How does a small protein grip a surface that is partly greasy and partly charged? This site on a transcriptional regulator-like protein from Metallosphaera mixes nonpolar helical patches with acidic and basic side chains, beside a loop bearing aromatic rings. A binder must cover the nonpolar surface while leaving polar groups with partners or access to water.

Target sequence: MERDSRKLIIPCESAMRDVIPAIKAILVDQLVKDGISQSKAAALLGITPAEVSYYLKGKRADGKYKQVLEKDEEFMEMIAQYATRLTDADQINICPICSLARKKLGIMDYTCPYDW

Starting minibinder, 82 residues: AHPAAIWAAMKEAHRLVSEELRRRQLEISPKELGRLVRATVGRVLNERGIVVTDGELTDASMDVQIHVTMWLSHAREEKAPQ

This is the structural model for those sequences.
């Protein structure tokens, strides 16, 4: 796709634009499916209820990326585990599931330190 | 527990799970993989005398499962006849 010609490479900039919103949209769907209210889902994810509403309406994520990830059984197993862990953890790092998402989407242009 | 020690145990668990998956012809469901990973991470930590909370075990196991999953995708491509 687009290749940034900048000398400094910040892999998370691409992830923040496309991949992370798709992950958040799927997590919102999963939390609601698990019976979590939209307001509680917002609190667990550190976003506003308006943002949760936008994710549920498909307004904050690339629909193509979301569709690919939602159909991947291995990815969705980890989503289920993340959704459960969100309800009882102090903090959760998104980087592991971001790595998996990028792998599934074929977006591995740069080595992220977490891609071990 | 010391984060570096947990990380080292996670890398060992990844190696052990990968070896077991090759014996299983790289065939496993995501749920069964989760059980295998958690059992393996727990065993490695115990053998090394590393005491962890249930949350720490869960977080380490989720991380290892993700990385094994990515490894598995690559390993399956290497077996492809083409």
């Amino acid at each position: 796709m687009e290749r940034d010609s900048r000398k400094l490479i910040i892999p998370c900039e691409s992830a923040m634009r496309d991949v992370i919103p798709a992950i958040k949209a799927i997590l919102v769907d999963q939390l609601v499916k698990d019976g979590i209210s939209q307001s509680k889902a917002a609190a667990l994810l550190g976003i506003t209820p308006a943002e949760v509403s936008y994710y549920l309406k498909g307004k904050r994520a690339d629909g193509k990326y979301k569709q690919v990830l939602e159909k991947d059984e291995e990815f969705m197993e980890m989503i289920a585990q993340y959704a459960t862990r969100l309800t009882d953890a102090d903090q959760i790092n998104i980087c592991p599931i971001c790595s998996l998402a990028r792998k599934k989407l074929g977006i591995m242009d740069y080595t992220c330190p977490y891609d071990w | 527990a010391h984060p570096a020690a947990i990380w080292a145990a996670m890398k060992e668990a990844h190696r052990l799970v990968s070896e077991e998956l090759r014996r299983r012809q790289l065939e496993i469901s995501p749920k069964e993989l989760g059980r295998l990973v958690r059992a393996t991470v727990g065993r490695v930590l115990n053998e090394r005398g590393i005491v962890v909370t249930d949350g720490e075990l869960t977080d380490a196991s989720m991380d290892v499962q993700i990385h094994v999953t990515m490894w598995l995708s690559h390993a399956r491509e290497e077996k492809a006849p083409q």

All structures and binding effects here are computed, not measured. Each step makes one mutation in the current lead, the best binder so far.

## Step 1: D63Y

Q: Binder D63, in helix 3, hydrogen-bonds to target Y114 and W116. Does D63Y gain or lose affinity?

A: Neither, by prediction, so the starting design stays. Tyrosine rests against target P96 and Y114, while binder K11 loses target W116 and binder M70 loses target S99. The new packing may just offset the lost interactions.

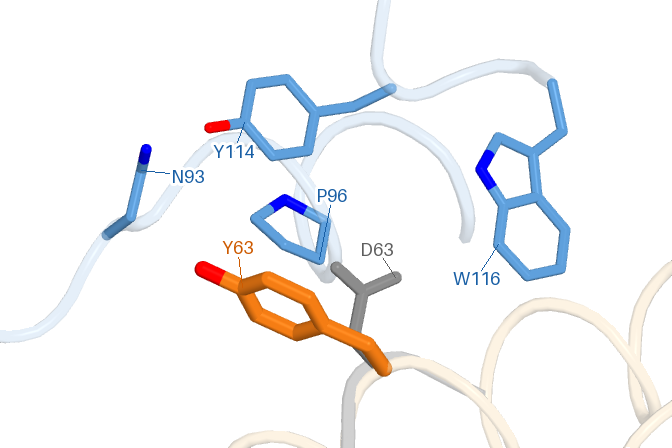
D63Y, with the old side chain gray, the new one orange, and target N93, P96, Y114 and W116 blue. Throughout, dashed lines are the polar contacts of just the one model drawn; the text counts only contacts that most of the models share.

## Step 2: S73Q

Q: Binder S73, in helix 3, only grazes target K103. What does S73Q do to binding?

A: It impairs predicted binding. Glutamine does lie against K103, but perhaps that contact cannot repay the cost of confining a flexible, polar side chain.

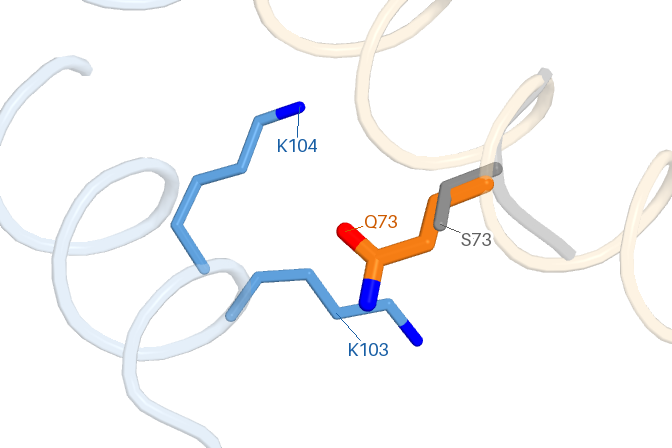
S73Q with target K103 and K104.

## Step 3: W7F

Q: Binder W7, in helix 1, has no consistent target contact. Is W7F a good or bad idea?

A: Good: predicted affinity rises, and W7F is carried forward. Both F7 and binder M10 now touch target W116. The smaller, nonpolar ring probably lets helix 1 fit around that tryptophan.

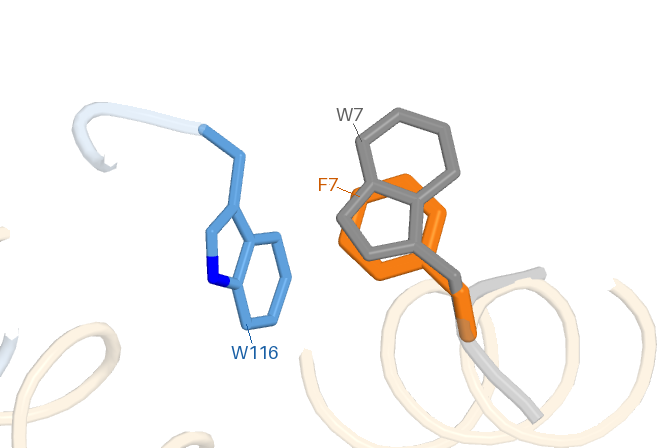
W7F with target W116.

## Step 4: G55W

Q: The backbone of binder G55, in helix 3, hydrogen-bonds to target R85. Does G55W gain or lose affinity against the current lead?

A: It loses predicted affinity. Tryptophan contacts target R85 and D88, but the backbone bond disappears, as does a hydrogen bond from binder H74 to target K103. Its bulk may displace the helix.

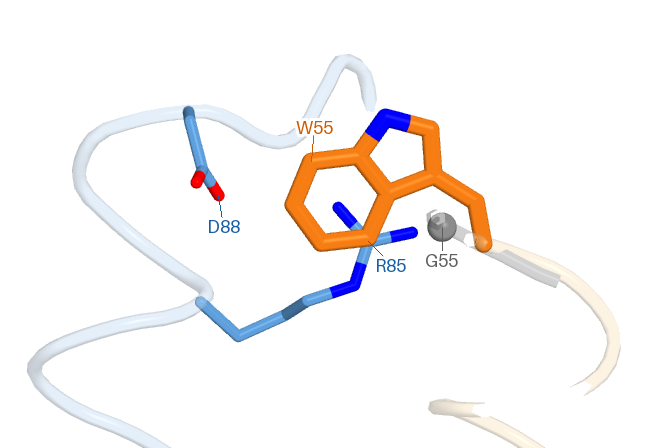
G55W with target R85 and D88.

## Step 5: Q65V

Q: Binder Q65, in helix 3, lies against target M78 and hydrogen-bonds to target Q81. How does Q65V affect binding?

A: Predicted binding is severely impaired, and no reliable complex emerges to show new contacts. Valine is short and lacks an amide, so it presumably gives up the bond to Q81.

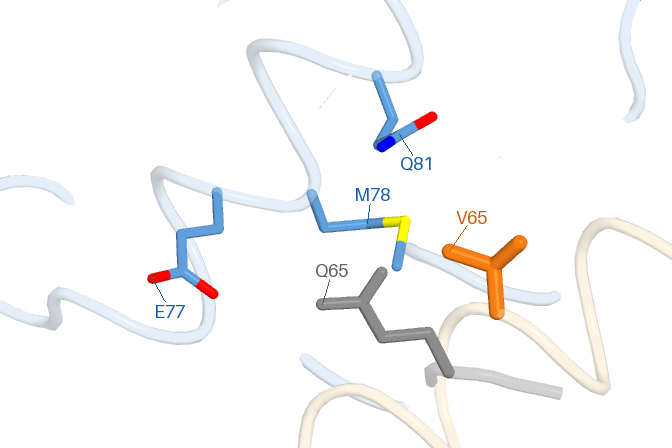
Q65V with target E77, M78 and Q81.

## Step 6: Q65Y

Q: Is Q65Y, replacing the same partner of target M78 and Q81, a good or bad idea?

A: Bad: predicted binding drops sharply, and the binder's placement is uncertain. Tyrosine can form hydrogen bonds, but its rigid ring probably cannot put the hydroxyl where the amide sits.

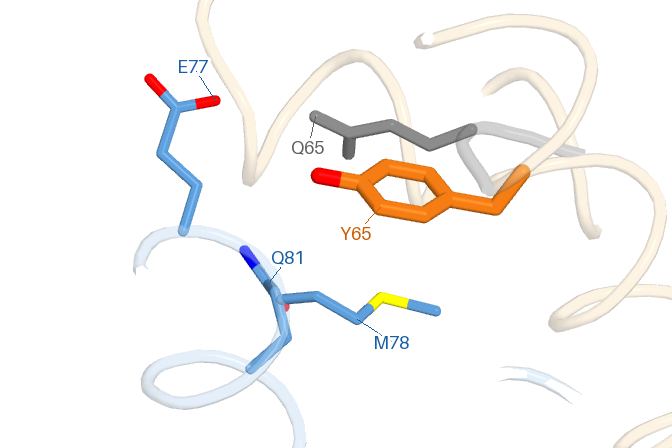
Q65Y with target E77, M78 and Q81.

## Step 7: H74F

Q: In the current lead, H74 of helix 3 touches and hydrogen-bonds to target K103. Does H74F gain or lose affinity?

A: A large loss is predicted. Phenylalanine finds no lasting contact, and binder D63 parts from target P96. A likely cause is that the new ring has no nitrogen to accept lysine's hydrogen bond.

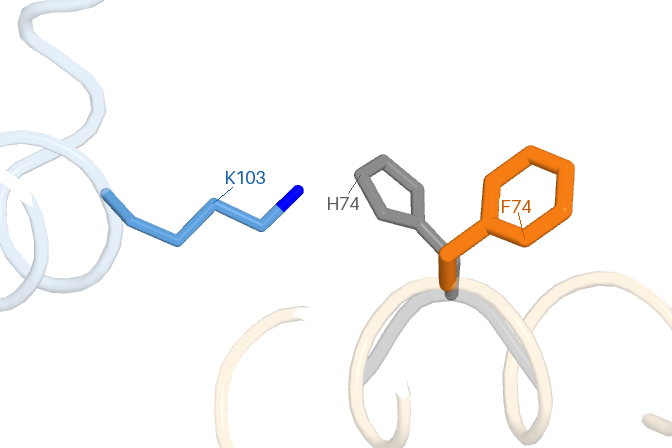
H74F with target K103.

## Step 8: R76K

Q: Binder R76, in helix 3, forms a salt bridge with target E74. What does R76K do to binding?

A: It weakens modelled binding. Lysine keeps the charge but holds no steady contact, suggesting that the bridge depends on arginine's reach and its broad guanidinium group.

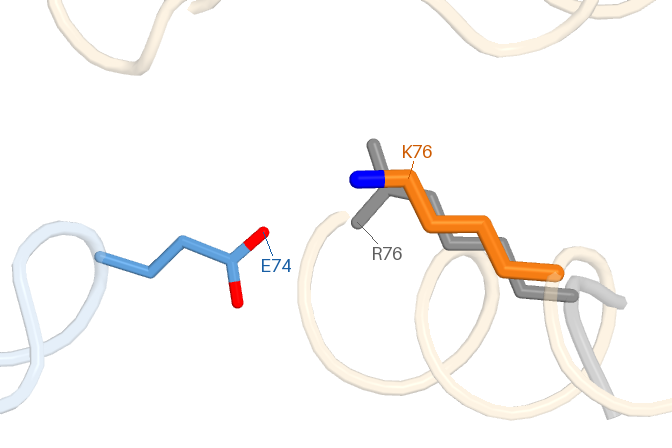
R76K with target E74.

## Step 9: R76Y

Q: R76Y replaces that same partner of target E74 with an aromatic residue. Good idea or bad?

A: Bad: computed binding falls steeply, with no trustworthy bound arrangement. Neutral tyrosine cannot form a salt bridge, which may account for part of the loss.

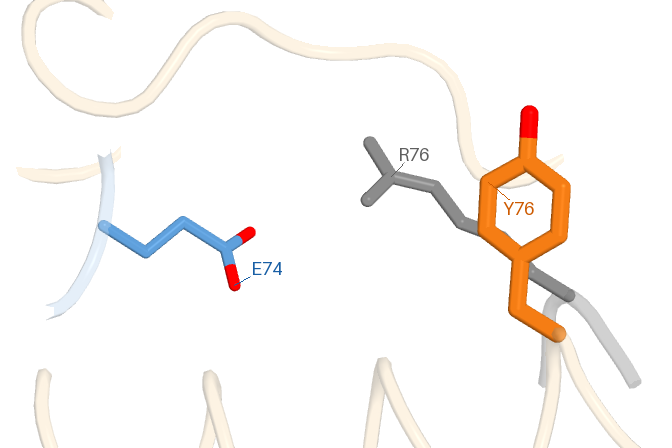
R76Y with target E74.

## Step 10: K31L

Q: Binder K31, in helix 2, forms a salt bridge with target E77. Does K31L raise or lower affinity?

A: It greatly lowers predicted affinity, and the new contacts cannot be assigned. Leucine presumably leaves the glutamate facing hydrocarbon in place of an opposite charge.

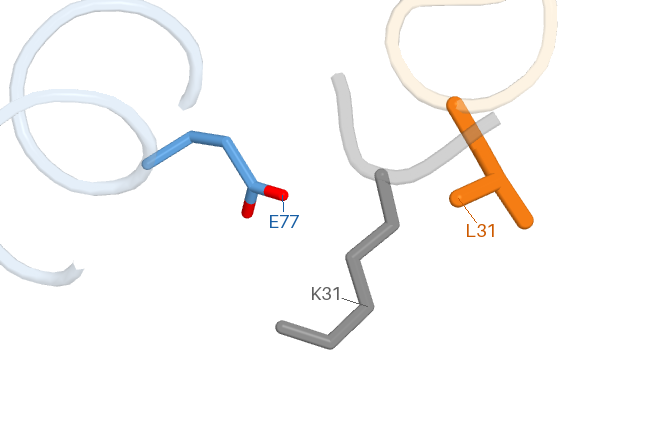
K31L with target E77.

## Step 11: M10S

Q: Binder M10, in helix 1, leans on target W116. How does M10S affect binding?

A: It impairs predicted binding. Serine keeps no stable contact. Binder D63 also loses its contact with target P96 and its hydrogen bond to W116, and binder H74 loses its bond to target K103. Methionine's length may help seat the wider interface.

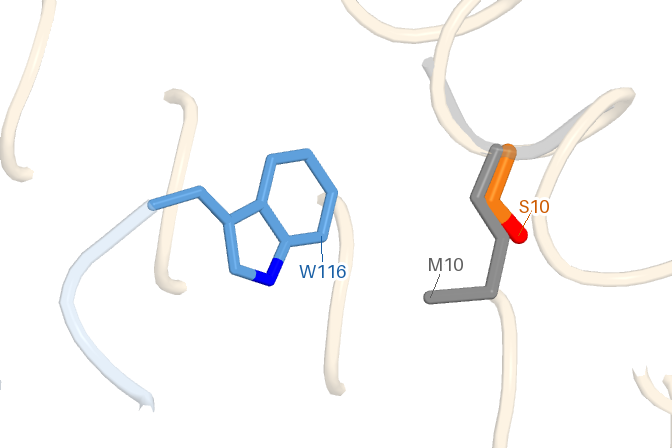
M10S with target W116.

## Step 12: H67G

Q: Binder H67, in helix 3, hydrogen-bonds to the backbone of target Y114, and both touches and hydrogen-bonds to target W116. Is H67G a good or bad idea?

A: Bad: predicted binding plunges, and the model cannot place the binder reliably. Glycine removes the ring that engages this loop and may also destabilize the helix.

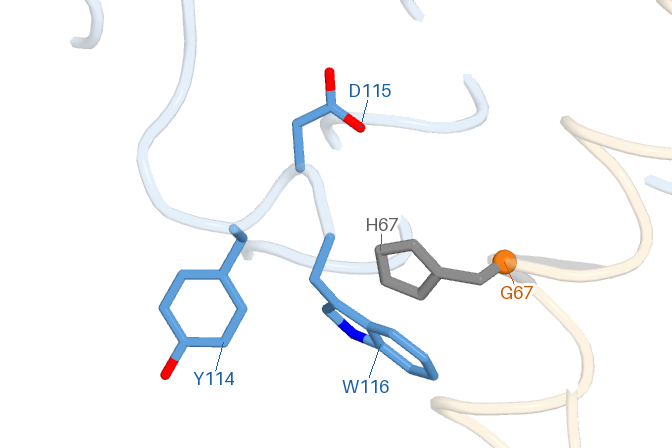
H67G, overlaid on the earlier design's pose, with target Y114, D115 and W116.

## Step 13: F7Y

Q: Binder F7, in helix 1, sits against target W116. Does F7Y gain or lose affinity?

A: It is predicted to lose affinity. Binder Y7, M10 and K11 all lack the W116 contact, and binder G55 loses its bond to target R85, although binder D63 gains one to target Y114. Like tryptophan, tyrosine may be too large or polar here.

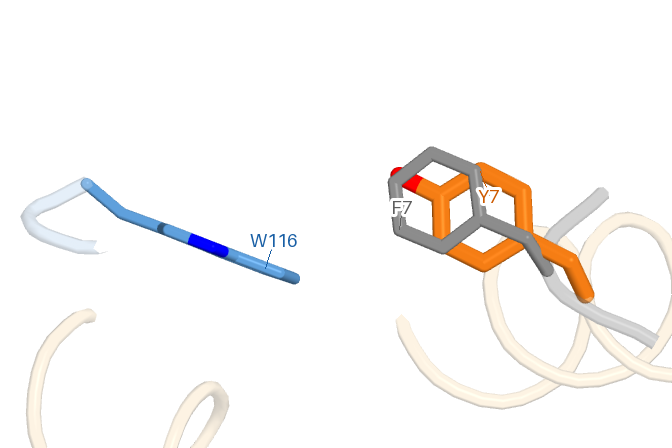
F7Y with target W116.

## Step 14: M70R

Q: Binder M70, in helix 3, nestles against target S99, L100 and K103. What does M70R do to binding?

A: Predicted binding is about unchanged, so methionine stays. Arginine keeps those contacts, reaches target D115 and hydrogen-bonds to the side chain and backbone of S99. However, target W116 loses its contact with binder M10 and its bond to binder D63, which plausibly cancels the gain.

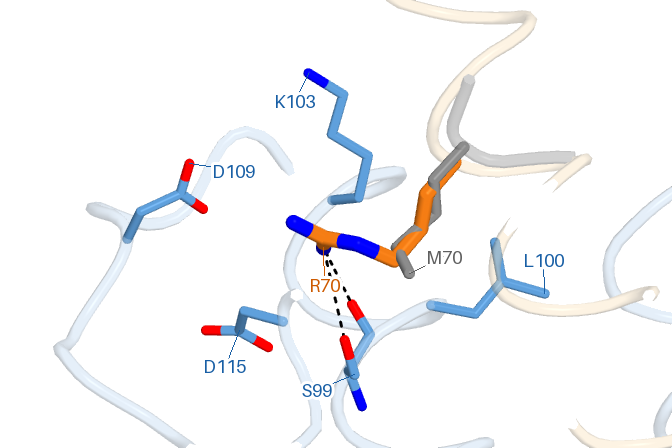
M70R with target S99, L100, K103, D109 and D115.

## Step 15: S73M

Q: Binder S73, in helix 3, still just brushes target K103. Is S73M a good or bad idea?

A: Good: predicted affinity rises, and S73M joins W7F in the current lead. Methionine lies along target K103 and K104. Lysines have hydrocarbon stems beneath their charged tips, which probably suit methionine better than the polar glutamine of step 2.

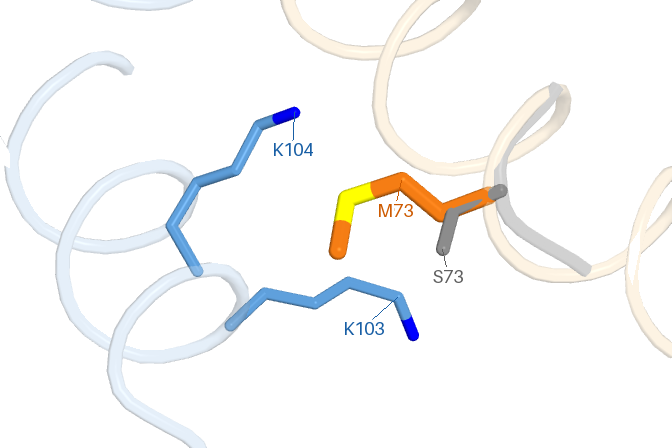
S73M with target K103 and K104.

## Step 16: D63F

Q: Binder D63, in helix 3, now touches and hydrogen-bonds to target W116. Does D63F gain or lose affinity?

A: It loses computed affinity. Phenylalanine contacts target P96, Y114 and W116 but cannot keep the hydrogen bond. W116 also loses contact with binder V64 and its bonds to binder H67. As with tyrosine, added packing apparently fails to outweigh lost polar interactions.

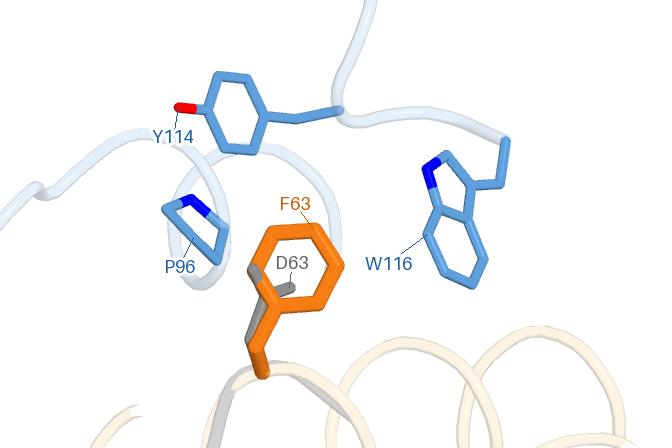
D63F with target P96, Y114 and W116.

## Step 17: P30Y

Q: Binder P30, in helix 2, fits against target E73, E74 and E77. How does P30Y affect binding?

A: It strongly impairs predicted binding. Without a dependable complex the cause is uncertain, but tyrosine may be too bulky for the space that proline fills.

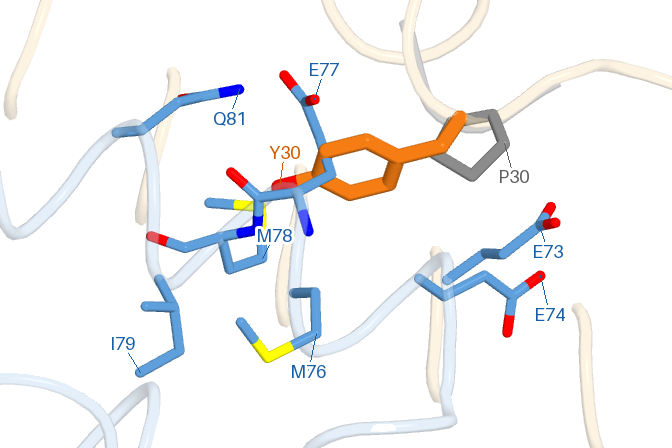
P30Y, overlaid on the earlier design's pose, with target residues including E73, E74 and E77.

## Step 18: Q65W

Q: Binder Q65, in helix 3, still touches target M78 and hydrogen-bonds to target Q81. Is Q65W a good or bad idea?

A: Bad: predicted binding drops far, and no convincing pose emerges. Since valine, tyrosine and tryptophan all fare poorly, glutamine's slim shape and amide together seem to matter.

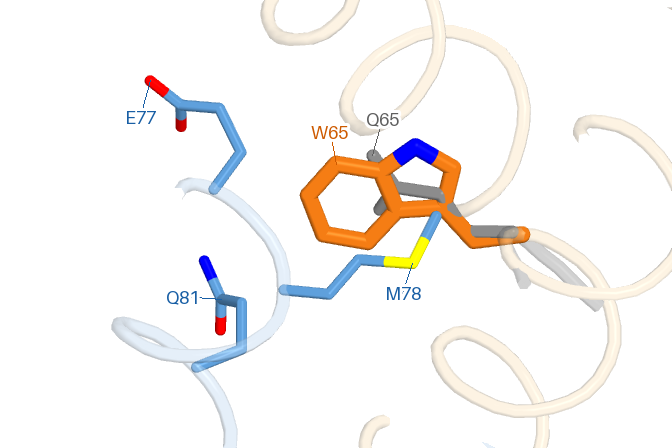
Q65W with target E77, M78 and Q81.

## What the predictions favor

The best design of the series carries W7F and S73M. It ranks far above the start in predicted binding, and its interface is modelled with confidence.

Final sequence: AHPAAIFAAMKEAHRLVSEELRRRQLEISPKELGRLVRATVGRVLNERGIVVTDGELTDASMDVQIHVTMWLMHAREEKAPQ

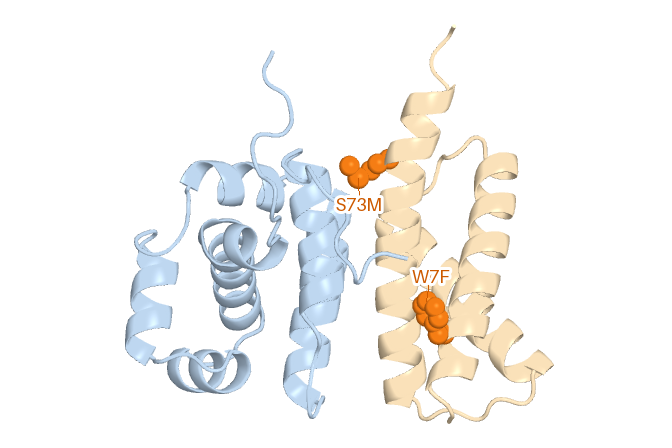
The final complex, with the target pale blue, the binder pale orange and the side chains that differ from the start as orange spheres.

Binder helix 3 carries most of the interface. Its M62, I66, T69 and M70 cover the surface around target M78 and L100, while its D59 pairs with target R85. Of these binder positions only 70 is varied, and arginine there brings no net gain. Nearby, the predictions favor a long nonpolar side chain, methionine, at binder position 73.

Around target W116, they favor nonpolar F7 and M10 on the binder, alongside hydrogen-bonding D63 and H67. Along the target's acidic helix, they favor the binder's compact P30, positively charged K31 and R76, and the amide of Q65. They also prefer glycine to tryptophan at binder position 55, and histidine to phenylalanine at 74, although H74 is not among the final contacts.

The predictions argue against adding bulk at close approaches, shortening the side chains around target W116, and trading salt bridges or hydrogen bonds for nonpolar contact. Even conservative swaps, such as R76K and F7Y, are expected to cost affinity.